The target is sex-regulated protein janus-B from Ixodidae.

Target sequence: MSECSSLESIPEVKLDNGRFKYVLIKVHDKSDPDRTKLLVRGSASATYHADIYEREMSKIESNAELETECLGGGRIIHNPDCGEIKVFGYSQGYGQADHSKAVEILKRNFPEYTSITWSNEGY

Starting minibinder sequence: SEILEKARERLIEIIRKNIENLENILKSGKSDEVIMENIEELLAEFGMQLRVWASRLQERLEEAAQ

Structure prediction before any mutation:
């Protein structure tokens, strides 16, 4: 519709509840590569990490000025009842995301949560 | 051309990363069933990466021809 895909309007985080795959996505302006944003995108309905990334890529790159890159993935456990998020694992095809970057973003977006942690262990 | 050169560099990066991931699966020490499941997922995701790579290459070549 009129949902703008300008760099500034793109939400940093979209998650489900429970245990699911996630990807870390970099978005940049083609004319100014220093204008970038990192996104955390998780979906319980995705079979593969690529399903999450390709859907986001298709939406974001409908704006011809923007381009994306998948920086890897993993899994998230999101328990809103306890105010907890755990980020871990990796994508088989895209590799392991920098989970510390994902947690940085998540802490900004869930300041009331009591535990937002990461580990490079697991799948 | 510059478009093709950059596409080649990106393809090599995709292939290198997926080879490393395959090696990690094979060295994981998991059961045979788990190893095969992880290989299947890797191959599915690798295939998707190649399709995106090809689509972006085609788009950039079409833009340059305008």
């Amino acid at each position: 519709m009129s949902e703008c895909s300008s760099l500034e309007s793109i939400p940093e985080v979209k998650l489900d509840n429970g245990r699911f795959k996630y990807v870390l996505i970099k978005v940049h302006d083609k004319s100014d590569p220093d204008r970038t944003k990192l996104l955390v995108r998780g979906s319980a309905s995705a079979t593969y990490h690529a399903d999450i990334y390709e859907r986001e890529m298709s939406k974001i790159e409908s704006n011809a000025e923007l381009e994306t890159e998948c920086l890897g993935g993993g899994r998230i456990i999101h328990n809103p009842d306890c105010g907890e998020i755990k980020v871990f694992g990796y994508s088989q095809g895209y590799g392991q995301a920098d989970h510390s970057k994902a947690v940085e973003i998540l802490k900004r977006n869930f300041p009331e949560y009591t535990s937002i942690t990461w580990s490079n262990e697991g799948y | 051309s510059e478009i093709l050169e950059k596409a080649r560099e990106r393809l090599i990066e995709i292939i290198r990363k997926n080879i490393e991931n395959l090696e990690n699966i094979l060295k994981s020490g998991k059961s045979d069933e788990v190893i095969m499941e992880n290989i299947e997922e890797l191959l599915a995701e690798f295939g998707m990466q190649l399709r995106v790579w090809a689509s972006r290459l085609q788009e950039r070549l079409e833009e340059a021809a305008q």

All structures and binding outcomes here are predicted by computation rather than measured in a laboratory.

The first mutant changes the binder from R to I at position 56, in helix 2. The arginine forms a salt bridge with target E61, hydrogen bonds to Y53 and T68, and rests against E67. The mutant ranks worse than the start, which remains the running best. No reliable bound structure emerges, but a short hydrocarbon side chain presumably cannot replace those polar contacts.

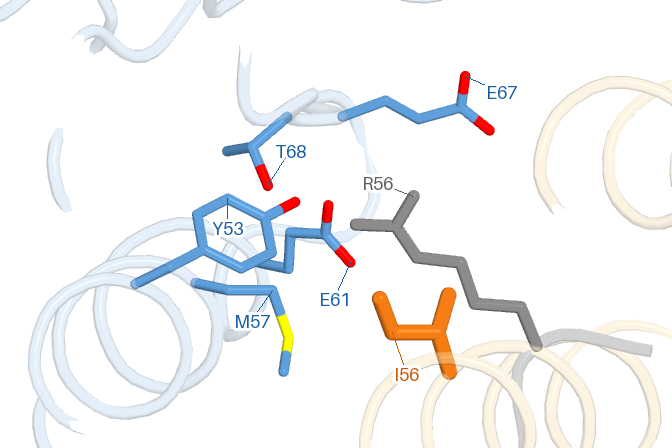
R to I at position 56, with the old side chain gray, the new one orange, and target Y53, M57, E61, E67 and T68 blue. Dashes in these pictures mark polar contacts in a single prediction; the text counts only contacts that most of the models share.

The next mutant combines E to I at position 41 with E to D at position 45, both in helix 2. Binder E41 pairs with target K21, hydrogen bonds to Y123 and touches Y48 and Q92. Binder E45 hydrogen bonds to target H49, S91, Q92 and G93. The combination is computed to be unfavorable. Its placement is uncertain, and either lost polarity at 41 or shorter reach at 45 could be responsible.

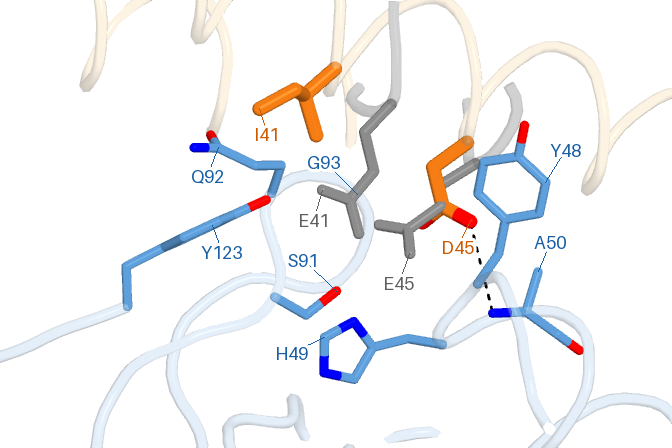
E to I at position 41 and E to D at position 45, with target Y48, H49, S91, Q92 and Y123.

E to L at position 41 alters only the glutamate that engages target K21 and Y123. This is a poorer predicted binder, again without a dependable pose. Leucine offers neither charge nor side-chain hydrogen bonds, which suggests that the site prefers a polar group.

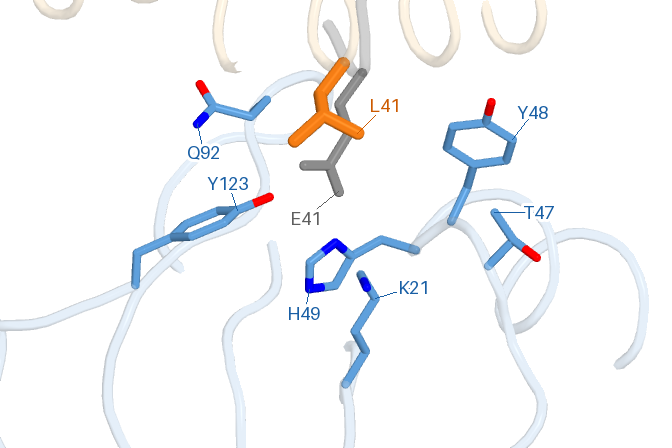
E to L at position 41, with target K21, Y48, Q92 and Y123.

In helix 1, N to R at position 24 replaces a residue with no consistent target contact. The mutant ranks better and becomes the running best. The arginine hydrogen bonds to target Q92, including its backbone, while binder I25 loses its packing there. The longer side chain probably spans a gap that asparagine cannot.

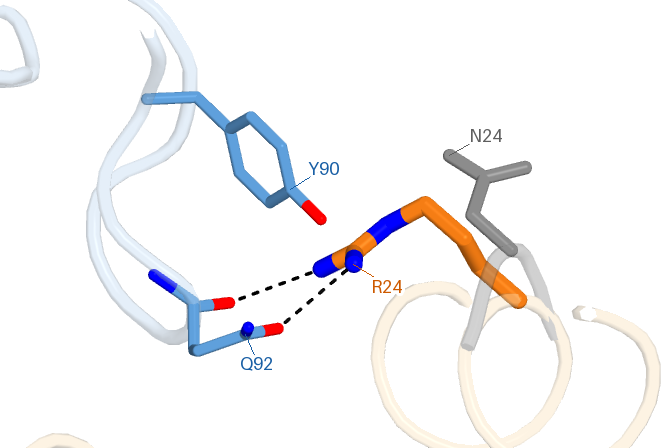
N to R at position 24, with target Y90 and Q92.

A to V at position 44 enlarges a helix 2 residue lying against target Y48. The calculation strongly favors it, and it is carried forward. Valine meets the same tyrosine, and binder E40 gains a hydrogen bond to it. The branched side chain likely covers more of the aromatic ring.

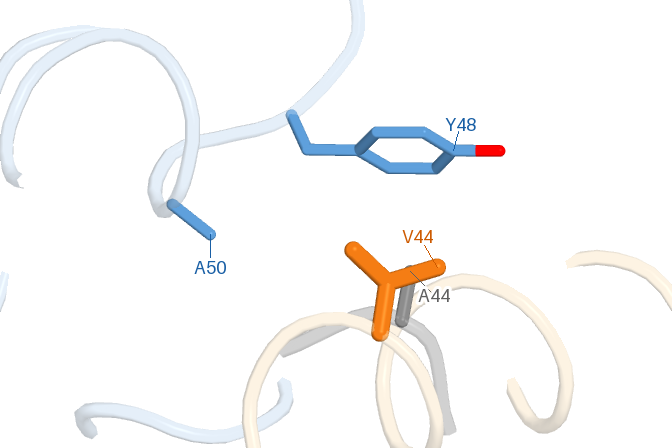
A to V at position 44, with target Y48 and A50.

M to A at position 48 comes with S to R at position 55, both in helix 2. The methionine touches target A50, E54 and M57, while the serine has no steady partner. The pair is computed to be favorable, and both join the running best. Alanine only grazes the target, but the arginine forms a salt bridge with target E61. Binder K17 also gains a hydrogen bond to the target Y94 backbone, while binder E59 loses its salt bridge with target K30 and lies near E61. The new charge pair may outweigh the losses, though neither replacement is tested alone.

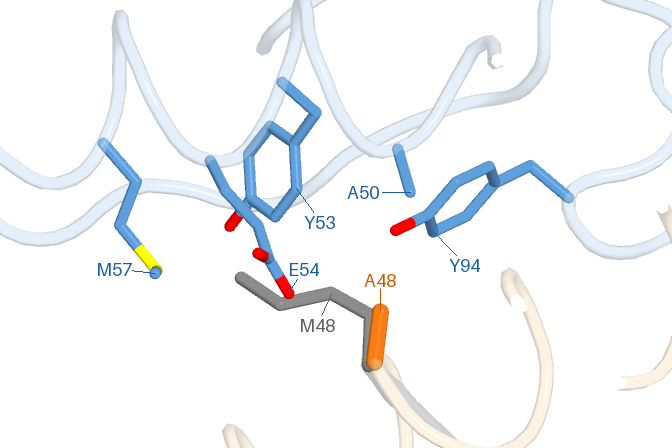
M to A at position 48, with target A50, E54, M57 and Y94.

N to T at position 21 changes a helix 1 residue that hydrogen bonds to the backbone of target Q92 and G93. It ranks worse than the running best. Threonine scarcely reaches Q92, and binder R24 loses its backbone bond there too. The side chain is probably too short for this loop.

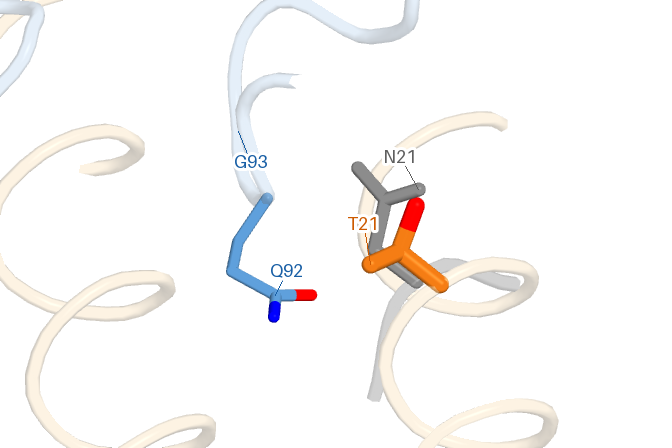
N to T at position 21, with target Q92 and G93.

Next, L to F at position 42 accompanies R to A at position 56. The helix 2 leucine leans on target Q92, and the arginine now pairs with target E61 and E67 and bonds to the T68 backbone. The calculation strongly disfavors this mutant. Phenylalanine still touches Q92, but alanine holds no contact, and binder N21 and R24 lose hydrogen bonds to Q92. Removing the arginine is a plausible cause, although the bulky ring may contribute.

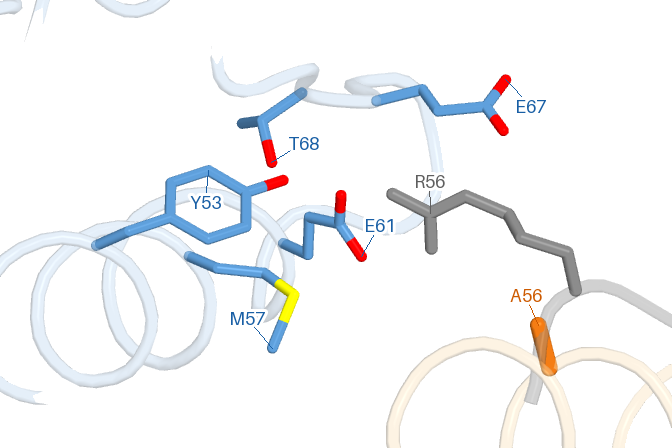
R to A at position 56, with target E61, E67 and T68.

Another mutant joins I to T at position 25, in helix 1, with R to P at position 60, in helix 2. The isoleucine brushes target Q92, and the arginine forms a salt bridge with target E67 while sitting near the positive K30. The result is a far poorer predicted binder. Threonine hydrogen bonds to Q92, but binder R24 stops doing so, and proline makes no lasting contact. Proline also lacks a backbone NH and may disrupt the helix, though the two effects cannot be separated.

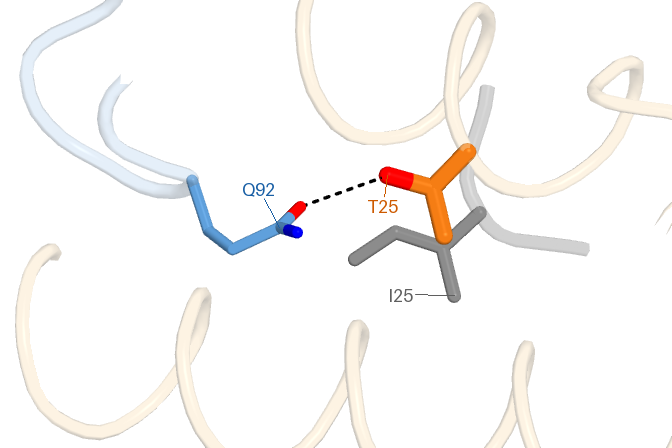
I to T at position 25, with target Q92.

E to W at position 45 is paired with R to H at position 51, also in helix 2. The glutamate hydrogen bonds to target H49 and the S91 to G93 loop, and the arginine forms a salt bridge with target E54. This mutant ranks far worse. No trustworthy pose is available, but tryptophan likely cannot fit the polar network, and the shorter, mostly neutral histidine may weaken the charge pair.

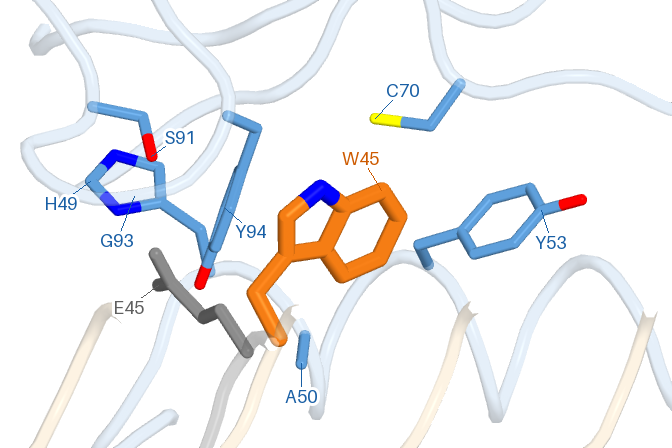
E to W at position 45, with target H49, S91, G93 and Y94.

Q to Y at position 49 replaces a helix 2 glutamine that bonds to the backbone of target G93 and lies against Y94. It is computed to be strongly unfavorable. Tyrosine keeps the Y94 contact but loses the hydrogen bond, suggesting that aromatic packing cannot substitute for a well-placed amide.

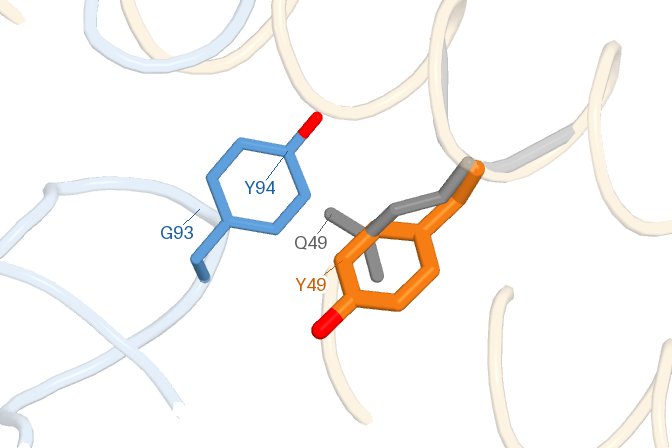
Q to Y at position 49, with target G93 and Y94.

R to M at position 56 changes only the arginine that links target E61, E67 and T68. The mutant ranks far below the running best. Methionine still touches E67, but the salt bridges and the backbone hydrogen bond disappear. Length and flexibility appear insufficient beside this acidic patch.

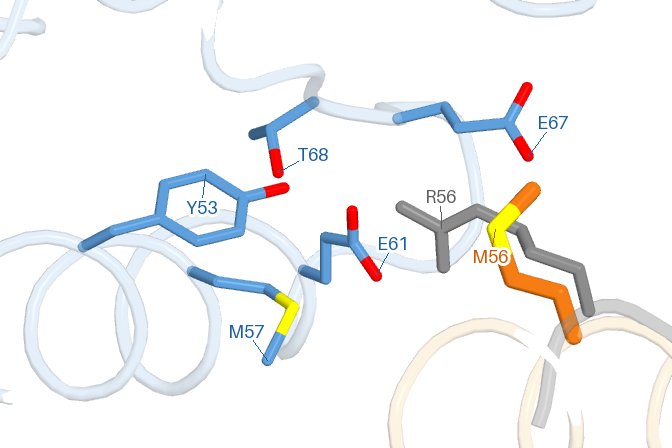
R to M at position 56, with target E61, E67 and T68.

V to D at position 44 is combined with E to R at position 59, late in helix 2. The valine sits against target Y48, and the glutamate lies near the like charges of target E61 and E67. The pair is strongly disfavored by the calculation. The arginine gains a salt bridge and a backbone hydrogen bond with E61, aspartate still touches Y48, and binder R24 loses contact with target Y90. The cost of pressing a carboxylate against the Y48 ring may outweigh the gains, but neither replacement is isolated.

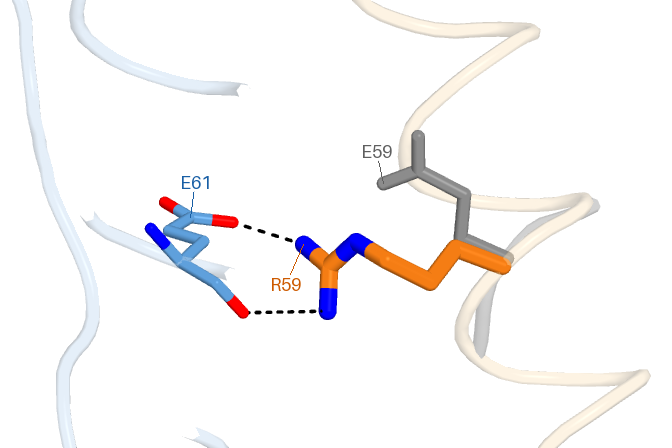
E to R at position 59, with target E61 and the old binder laid onto the new pose.

With R to L at position 56, the partner of target E61, E67 and T68 becomes a branched hydrocarbon. This is a much poorer predicted binder. Leucine keeps no stable target contact. Since it suits helices well, the missing polar interactions are a likelier cause than damage to the fold.

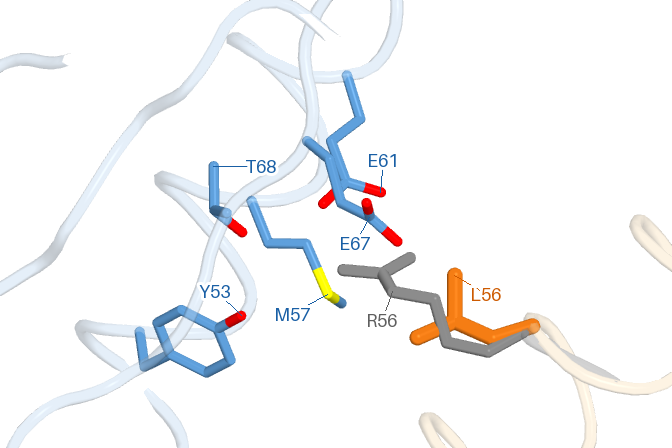
R to L at position 56, with target E61, E67 and T68.

The next mutant carries E to Q at position 40 and R to Q at position 56. The helix 2 glutamate hydrogen bonds to target Y48, and the arginine engages target E61, E67 and T68. It ranks worse. Binder Q40 loses its contact, while Q56 hydrogen bonds to target E61 and the T68 backbone without forming salt bridges. A neutral amide may only partly replace arginine, though the loss at 40 could also matter.

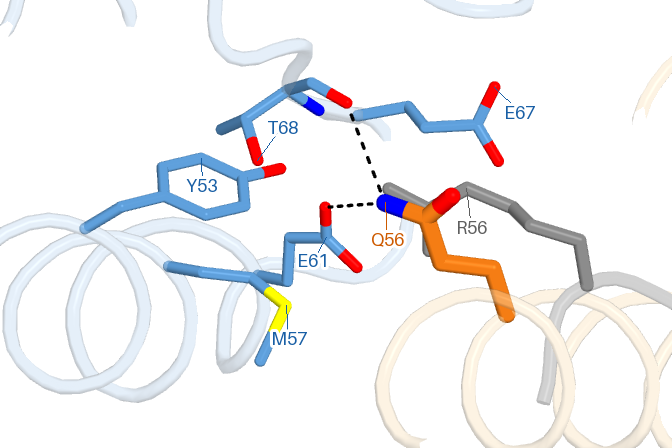
R to Q at position 56, with target E61, E67 and T68.

N to Q at position 21 is made together with V to T at position 52. The asparagine bonds to the backbone of target Q92 and G93, and the helix 2 valine touches target M57. The calculation favors this mutant, which becomes the running best. Glutamine hydrogen bonds to Q92 and rests against it, threonine only skims target Y53 and M57, and binder A48 settles against target E54. Binder K17 and R24 lose their bonds to the target backbone, and R24 leaves target Y90. Glutamine's reach may help, but these mixed changes do not clearly explain the gain.

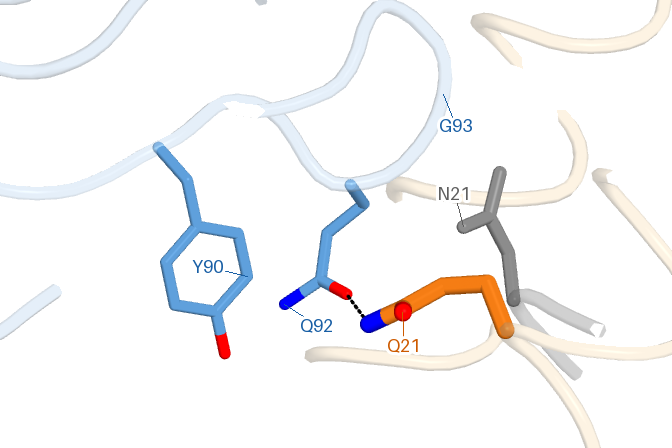
N to Q at position 21, with target Y90, Q92 and G93.

E to N at position 41 replaces the glutamate that pairs with target K21 and bonds to Y123. The mutant ranks about the same, so the running best keeps glutamate. Asparagine loses the Y123 bond but hydrogen bonds to K21 and still touches Y48 and Q92, while binder R55 gains contact with target M57. Set beside the leucine result, this suggests that polarity matters more here than charge.

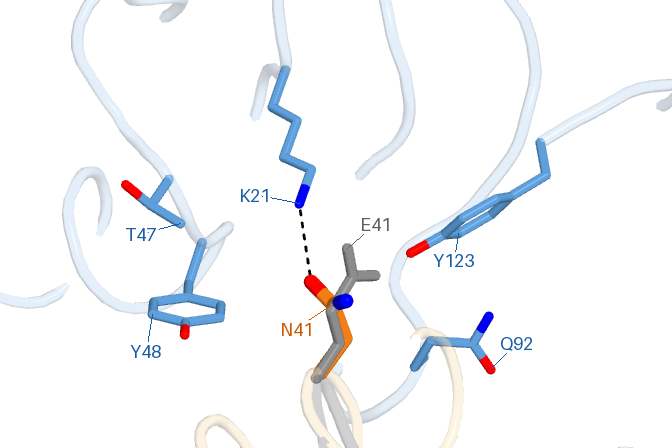
E to N at position 41, with target K21, Y48, Q92 and Y123.

The overall best design carries N to Q at position 21, N to R at position 24, A to V at position 44, M to A at position 48, V to T at position 52 and S to R at position 55. It ranks far better than the start, and its interface is predicted with confidence.

Final sequence: SEILEKARERLIEIIRKNIEQLERILKSGKSDEVIMENIEELLVEFGAQLRTWARRLQERLEEAAQ

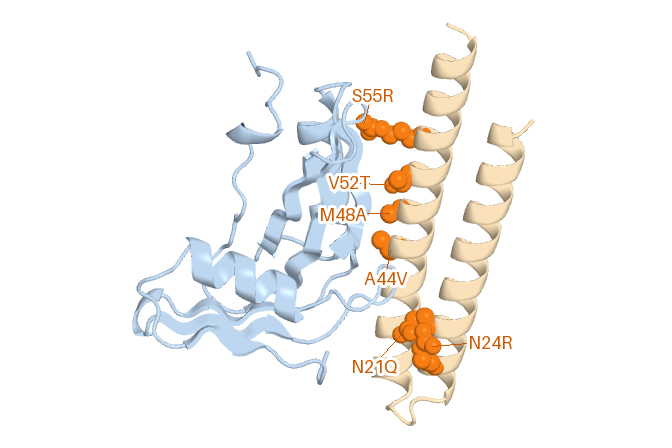
The final complex, with the target pale blue, the binder pale orange, and side chains that differ from the start as orange spheres.

The predictions favor a binder that meets the target's acidic E61 and E67 with long, positive side chains. Arginine at binder position 56 is the clearest case. Arginines at 55 and 60, and at 51 opposite target E54, fit the same pattern, although their evidence comes from paired replacements. Against target Y48, the calculation prefers a compact hydrophobic residue, valine, at 44, flanked by glutamate at 40 and either glutamate or asparagine at 41.

Along the target's S91 to Y94 loop, the favored side chains are polar and long enough to make hydrogen bonds: glutamate at 45, glutamine at 49, an amide at 21 and arginine at 24. The predictions argue against hydrophobic residues at 41 or 56, threonine at 21 and tyrosine at 49. With less certainty, since each comes with another replacement, they also argue against aspartate at 44, aspartate or tryptophan at 45, and proline at 60.